The binder covered a patch of helix and loop on the HTH-type transcriptional regulator immR from Eubacteriales. On this surface a tryptophan, a valine and an alanine lay among polar side chains, including several glutamines, an arginine, a lysine and an aspartate.

Target sequence: MFGERLAELRKLNDDTQQILADKIGFSVWAVRAWEQEKNLPPSDALLAICKLYGTSADYLLGLTDIDPSDEVRKQRQRLTEEEQNEMHRYEEYLLWKRKK

The starting design, a helical minibinder of 78 residues: SNVTEEEFERVLDRFIDTIVAVAEKGLMTEELRRALEALSEAYNRVENTDDPEEKQRLMEEFVAMAESVIAEMEEALQ

Modelled complex:
């Protein structure tokens, strides 16, 4: 549940447990304990993980099966290379337009 | 002594259980945090070593350090 979902997100982002620990300011031993489901992270660690990986506490804690970060990845993966390039160009246009 | 990979993993699992217990009781000191950082470095050396003889030596060093820190944590839990 929590531990499996955390490890899956970490691996999808090519992070070792040590790298994740460094990124959120916790010990590698804390990360190992969370992934082994020996305890849950405190709220500040949970928030940092959600911000880091673009996911929700509801997904990590098992209140939903929908991972927000996975939906974005699935949408981009369904696009052809040409469509992805078009989307990136449109994003650049919107940012340029915002500058006024 | 000859630390097997199975013994290494058993010590690691006991070590993590003991850390969780110490943290849950609010007994984590700054001295202990420094020891845990030293153990993290020792663990990384084991994981990143390709040479079997060097890896065996590093595993033995890690286990010795971990057992010492476990003993300190267990005393704090008493």
């Amino acid at each position: 549940m929590f531990g499996e979902r955390l490890a899956e997100l970490r691996k999808l982002n090519d992070d070792t447990q040590q790298i994740l620990a460094d990124k959120i300011g916790f010990s590698v031993w804390a990360v190992r304990a969370w992934e082994q489901e020996k305890n849950l992270p405190p709220s500040d660690a949970l928030l940092a993980i959600c911000k880091l990986y673009g996911t929700s506490a509801d997904y990590l804690l098992g209140l939903t099966d929908i991972d927000p970060s996975d939906e974005v990845r699935k949408q981009r993966q369904r696009l052809t290379e040409e469509e992805q390039n078009e989307m990136h160009r449109y994003e650049e246009y919107l940012l340029w337009k915002r500058k006024k | 002594s000859n630390v097997t990979e199975e013994e290494f993993e058993r010590v690691l699992d006991r070590f993590i259980d003991t850390i969780v217990a110490v943290a849950e009781k609010g007994l984590m000191t700054e001295e202990l945090r420094r020891a845990l950082e030293a153990l993290s470095e020792a663990y990384n050396r084991v994981e990143n070593t390709d040479d079997p003889e060097e890896k065996q030596r590093l595993m033995e060093e890690f286990v010795a350090m971990a057992e010492s820190v476990i003993a300190e944590m267990e005393e704090a839990l008493q």

Every structure and every judgment of binding described here came from computation, and none was measured in an experiment.

At the start, three binder helices gathered around the target's W29: helix 1 supplied L12, F15, I16 and I19, helix 2 supplied L36, S40 and Y43, and helix 3 supplied F62. The binder's D13 and D17 paired with target K38, while its S40 and N44 hydrogen-bonded to target Q18. Each variant was made from, and compared with, the best design so far, called the baseline. All mutations were in the binder.

## Variant 1: L12I

L12, on helix 1, rested against the target's W29. Changing it to isoleucine weakened predicted binding, and the starting design remained the baseline. The variant could not be placed reliably on the target. Since the two side chains are isomers, the position of the branch probably mattered, either for fit or for helix stability.

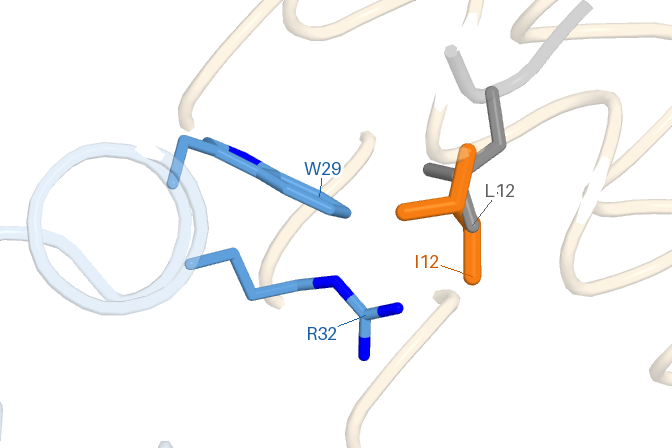
L12I beside target W29 and R32, with the old side chain in gray, the new one in orange and target residues in blue. Only one of the repeated predictions is pictured each time, with dashes for its possible hydrogen bonds; the text follows the consensus of the predictions, so the two can differ.

## Variant 2: L39Y

Tyrosine replaced L39, a helix 2 residue that only grazed target W29. Predicted binding was essentially unchanged, and the mutation was not kept. The tyrosine made equally little contact, although binder N44 now leaned on target Q18. The added bulk apparently found nothing useful to cover.

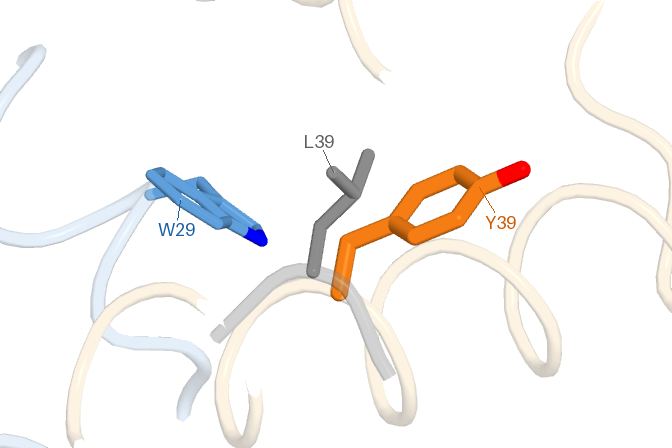
L39Y shown with target W29.

## Variant 3: S40E

S40, on helix 2, hydrogen-bonded to target Q18 and touched W29. With glutamate in its place, the design was a far better predicted binder and became the baseline.

E40 preserved both interactions and also lay against the target's Q18 and V28. Elsewhere, binder N44 gained contact with Q18, while binder I16 lost touch with target R32. The longer side chain probably covered surface that serine could not reach while still accepting a hydrogen bond, which seemed to outweigh the nearby negative charge of target D22.

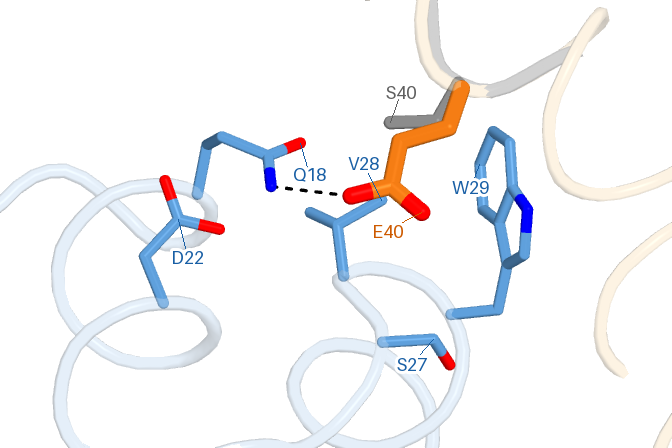
S40E among target Q18, D22, S27, V28 and W29.

## Variant 4: D13L+F15V

Two helix 1 residues changed together: D13, which formed a salt bridge with target K38, became leucine, and F15, which lay against target W29, became valine. Predicted binding was much weaker, and no dependable arrangement of the complex emerged. The loss of a charge pair, of an aromatic ring or of both could have been responsible.

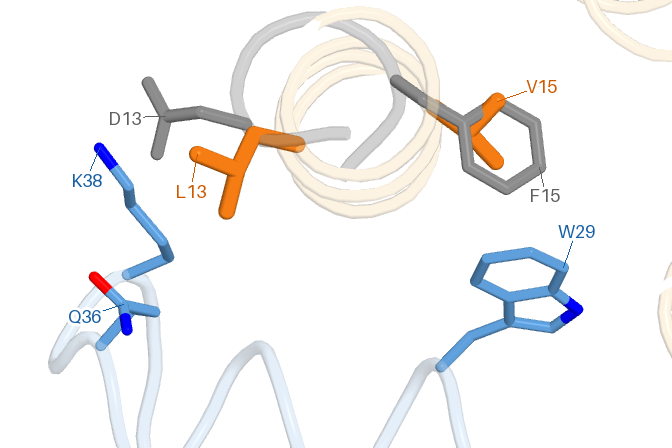
D13L+F15V with target W29, Q36 and K38.

## Variant 5: Y43E

On helix 2, Y43 contacted the target's V28 and W29 and hydrogen-bonded to its R32. Glutamate here made a far poorer predicted binder, whose position on the target was uncertain. An acid might in principle pair with R32, but a charge beside two nonpolar side chains, one turn from the binder's own E40, was probably costly.

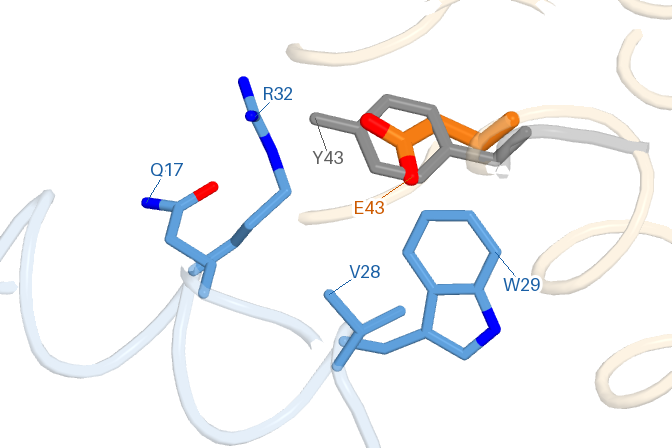
Y43E laid onto the baseline's pose, with target Q17, V28, W29 and R32.

## Variant 6: I19L

I19, one of the helix 1 residues touching target W29, became leucine. Predicted binding stayed about level, so the baseline stood. L19 still met the tryptophan, and the binder's L36 and L39 gained contact with it, while binder V20 parted from target N39. Either isomer seemed able to fill this space.

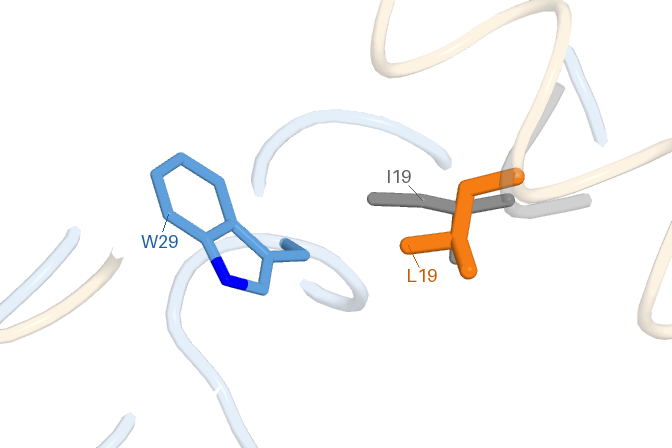
I19L next to target W29.

## Variant 7: E9K+E40I

Lysine replaced E9 on helix 1, which in the baseline formed a salt bridge with target R32. Isoleucine replaced E40, which hydrogen-bonded to target Q18 and touched V28 and W29. The pair weakened predicted binding greatly and left no trustworthy model of the contacts. Lysine may have been repelled by the arginine, and the isoleucine side chain could not hydrogen-bond, but this variant did not separate the two effects.

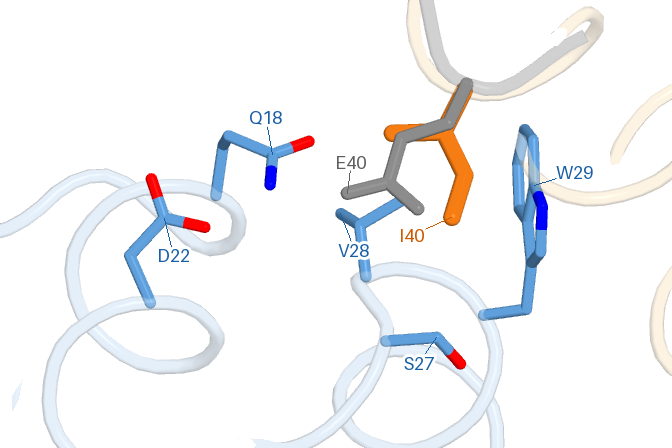
E40I laid onto the baseline's pose, with target Q18, D22, S27, V28 and W29.

## Variant 8: D17Q

D17, on helix 1, both lay against target K38 and formed a salt bridge with it. When it became glutamine, predicted binding was far weaker. Q17 still touched the lysine, and binder I16 regained contact with target R32, but the salt bridge was gone. The charge, more than the contact alone, therefore appeared to be what this position contributed.

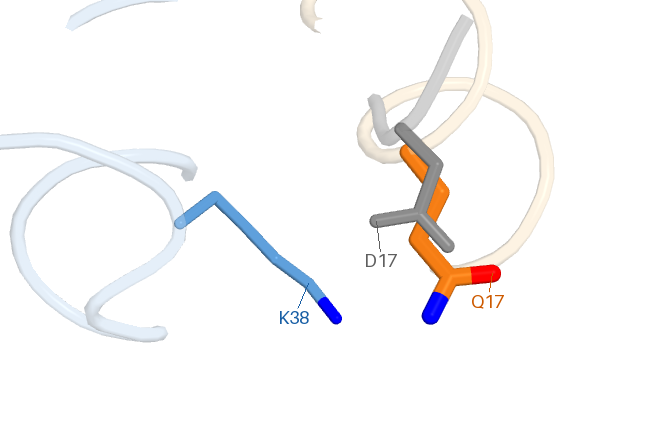
D17Q beside target K38.

## Variant 9: F62Y

F62 reached from helix 3 to target W29, and mutation to tyrosine added only a hydroxyl group. The result was a much poorer predicted binder. Y62 still met W29, so the contacts did not explain the loss. One possibility is that the hydroxyl was buried without a hydrogen-bonding partner.

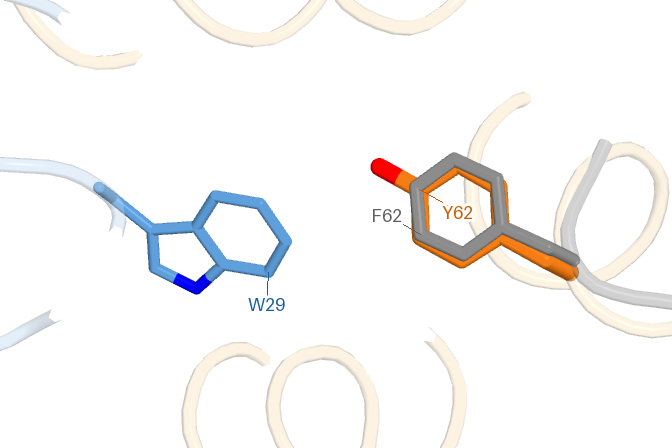
F62Y with target W29.

## Variant 10: D13Y+E24K

On helix 1, tyrosine took the place of D13, a salt-bridge partner of target K38, and lysine that of E24, which had no lasting contact with the target. Predicted binding became much weaker, with no well-defined complex. Removing the salt bridge was a plausible cause, though the pair also made the binder less negative opposite a basic patch.

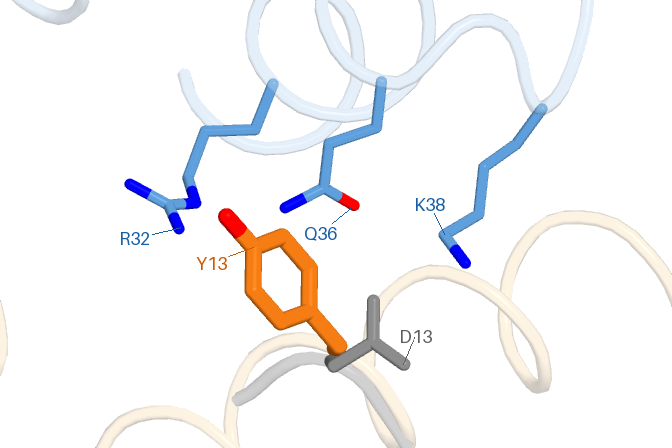
D13Y laid onto the baseline's pose, with target R32, Q36 and K38.

## Variant 11: I16Q+L39V

I16, on helix 1, sat against the target's W29, A33 and K38, whereas L39 merely brushed W29. Changing them to glutamine and valine gave a far poorer predicted binder that could not be positioned with confidence. A polar amide in a largely nonpolar contact was the likelier fault, although a cost from the valine could not be excluded.

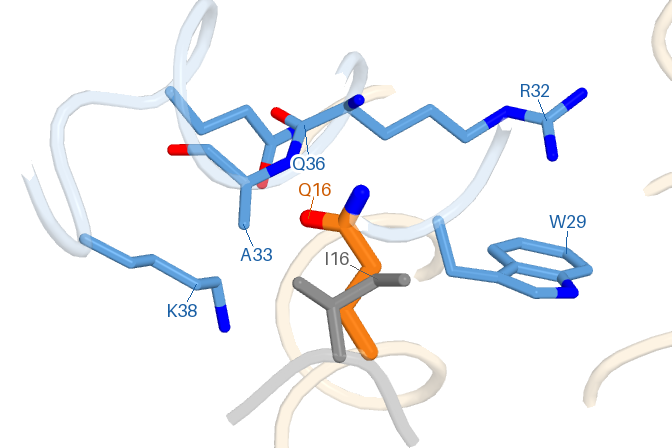
I16Q among target W29, R32, A33, Q36 and K38.

## Variant 12: F15L+L39I

F15, in contact with target W29, became leucine, and L39, at the fringe of the same ring, became isoleucine. This made no appreciable difference to predicted binding, and neither mutation was carried forward. Both new side chains touched W29, suggesting that position 15 need not be aromatic, at least alongside I39. Binder D13 traded its salt bridge with target K38 for a hydrogen bond to Q36, and binder I16 reached target R32.

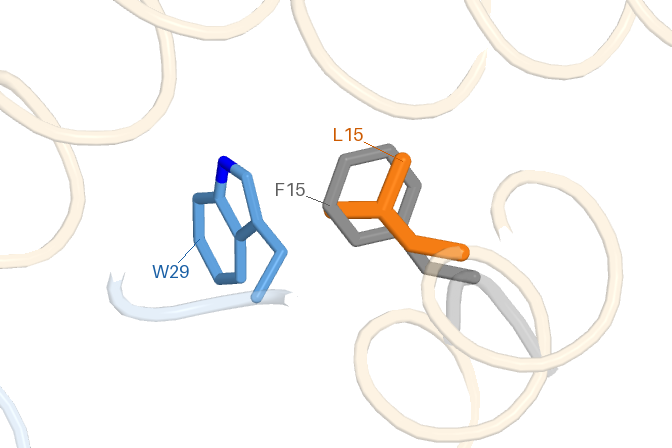
F15L next to target W29.

## Variant 13: E9L+F15Y

Leucine replaced E9, the partner of target R32, and tyrosine replaced F15 beside target W29. Predicted binding was far weaker than the baseline's, and the binding geometry was unresolved. The variant had both lost an acid and brought a hydroxyl into the nonpolar cluster, and either might have done the damage.

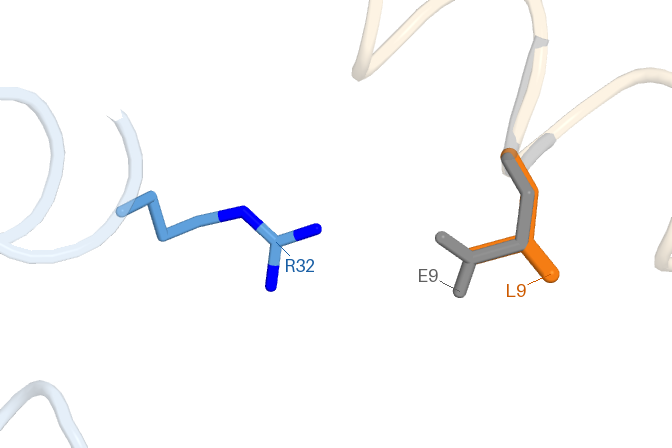
E9L laid onto the baseline's pose, with target R32.

## Variant 14: E9K

Here the charge of E9, which paired with target R32, was reversed without any other mutation. Predicted binding was weaker. K9 found no stable partner, and binder Y43 lost contact with target V28, consistent with the salt bridge helping to seat the binder. The loss was smaller than with E9K+E40I, implying that E40I had carried a cost of its own.

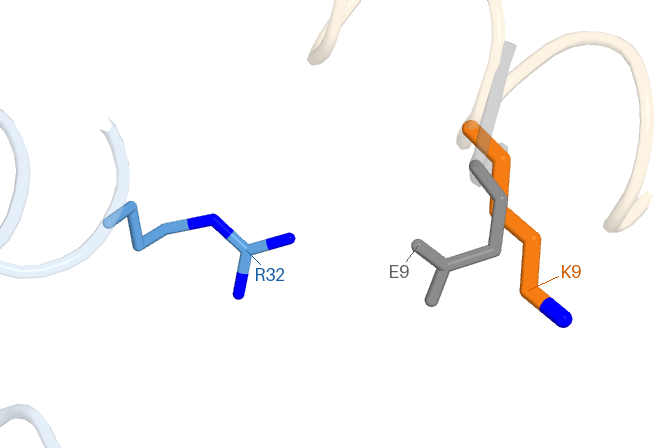
E9K shown with target R32.

## Variant 15: I16V+Y43L

I16, against the target's W29, A33 and K38, was shortened to valine. Y43, which touched target V28 and W29 and hydrogen-bonded to R32, became leucine. The variant roughly matched the baseline as a predicted binder and was not adopted.

V16 exchanged W29 for R32, L43 retained only W29, and binder L36 also settled against that ring. The tyrosine's hydrogen bond seemed dispensable, although a gain from one mutation could have masked a loss from the other.

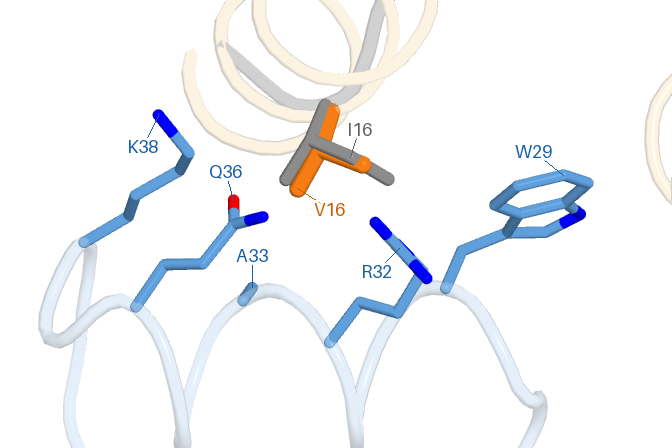
I16V with target W29, R32, A33, Q36 and K38.

## Variant 16: I19V+E24D

Two helix 1 side chains each lost a carbon: I19, which touched target W29, and E24, which had no regular partner on the target. This produced a poorer predicted binder. Neither V19 nor D24 held a steady contact. Binder L39 now met W29, but D13 lost its salt bridge to target K38 and D17 no longer nestled against that lysine. Given that leucine was tolerated at position 19, valine was perhaps too short, though its effect was not isolated.

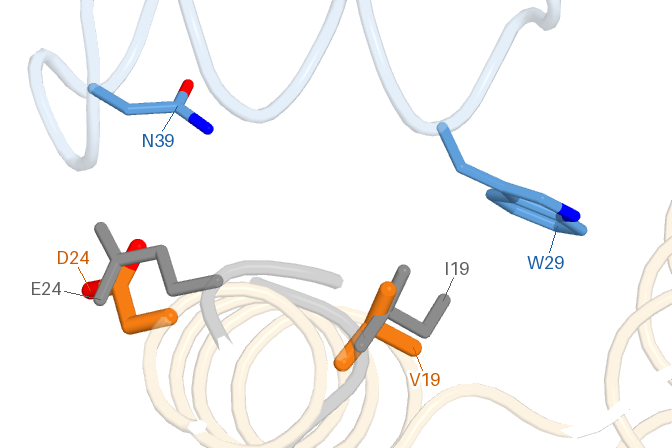
I19V+E24D with target W29 and N39.

## Variant 17: I16V+L39A

Valine again replaced I16, which contacted the target's W29, A33 and K38, and alanine replaced L39, which skimmed W29. Predicted binding was stronger, and both mutations joined S40E in the baseline.

V16 lay against target R32, A33 and K38, while A39 remained marginal to W29. Binder E40 gained contact with target S27 and a hydrogen bond to the backbone of V28. The smaller side chains may together have let helix 2 sit more snugly, but neither could be credited alone.

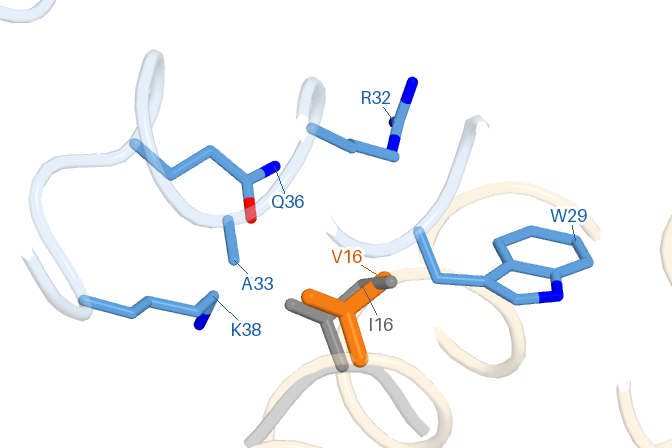
I16V among target W29, R32, A33, Q36 and K38.

## Variant 18: Y43N

In the new baseline, Y43 touched target V28 and W29 but no longer hydrogen-bonded to R32. Substituting asparagine left predicted binding about the same, and tyrosine was retained. N43 kept only the contact with W29, and binder A39 now rested on that ring too. Tolerance of a small, neutral polar residue suggested that Y43E had suffered mainly from its charge, although the baselines differed.

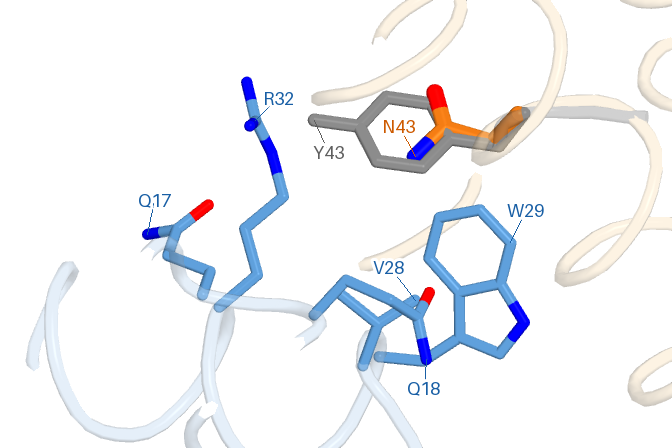
Y43N with target Q17, Q18, V28, W29 and R32.

## The resulting design and its interface

The best design overall was variant 17, which carried I16V+L39A+S40E. It was a far better predicted binder than the starting design, and its interface was modelled with confidence.

Final sequence: SNVTEEEFERVLDRFVDTIVAVAEKGLMTEELRRALEAAEEAYNRVENTDDPEEKQRLMEEFVAMAESVIAEMEEALQ

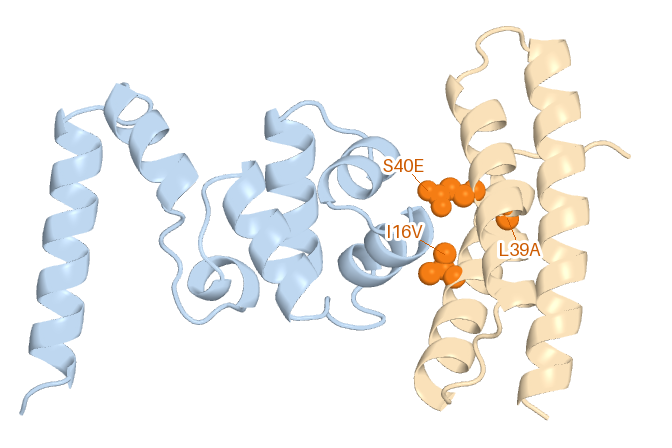
The whole final complex, with the target in pale blue, the binder in pale orange and the side chains that differ from the start as orange spheres.

The predictions favored a nonpolar enclosure for the target's W29, built from leucine at binder position 12, phenylalanine at 15 (or leucine, alongside I39), isoleucine or leucine at 19 and phenylalanine at 62, with a hydrogen bond from the backbone of L36. Beside it, they preferred the smaller pair of valine at 16 and alanine at 39. Position 43 accepted neutral side chains of quite different sizes.

Around that enclosure they favored acids: E9 facing target R32, D17 and probably D13 facing target K38, and E40 stretching across the target's S27, V28 and W29 with hydrogen bonds to Q18 and the V28 backbone. The clearest things to avoid, by these predictions, were neutralizing position 17, reversing the charge at 9, and placing isoleucine at 12, glutamate at 43 or tyrosine at 62. Serine or isoleucine at 40 was also disfavored. Glutamine at 16, valine or tyrosine at 15, valine at 19 and loss of the acid at 13 were suspect as well, though each was seen only in combination with another mutation.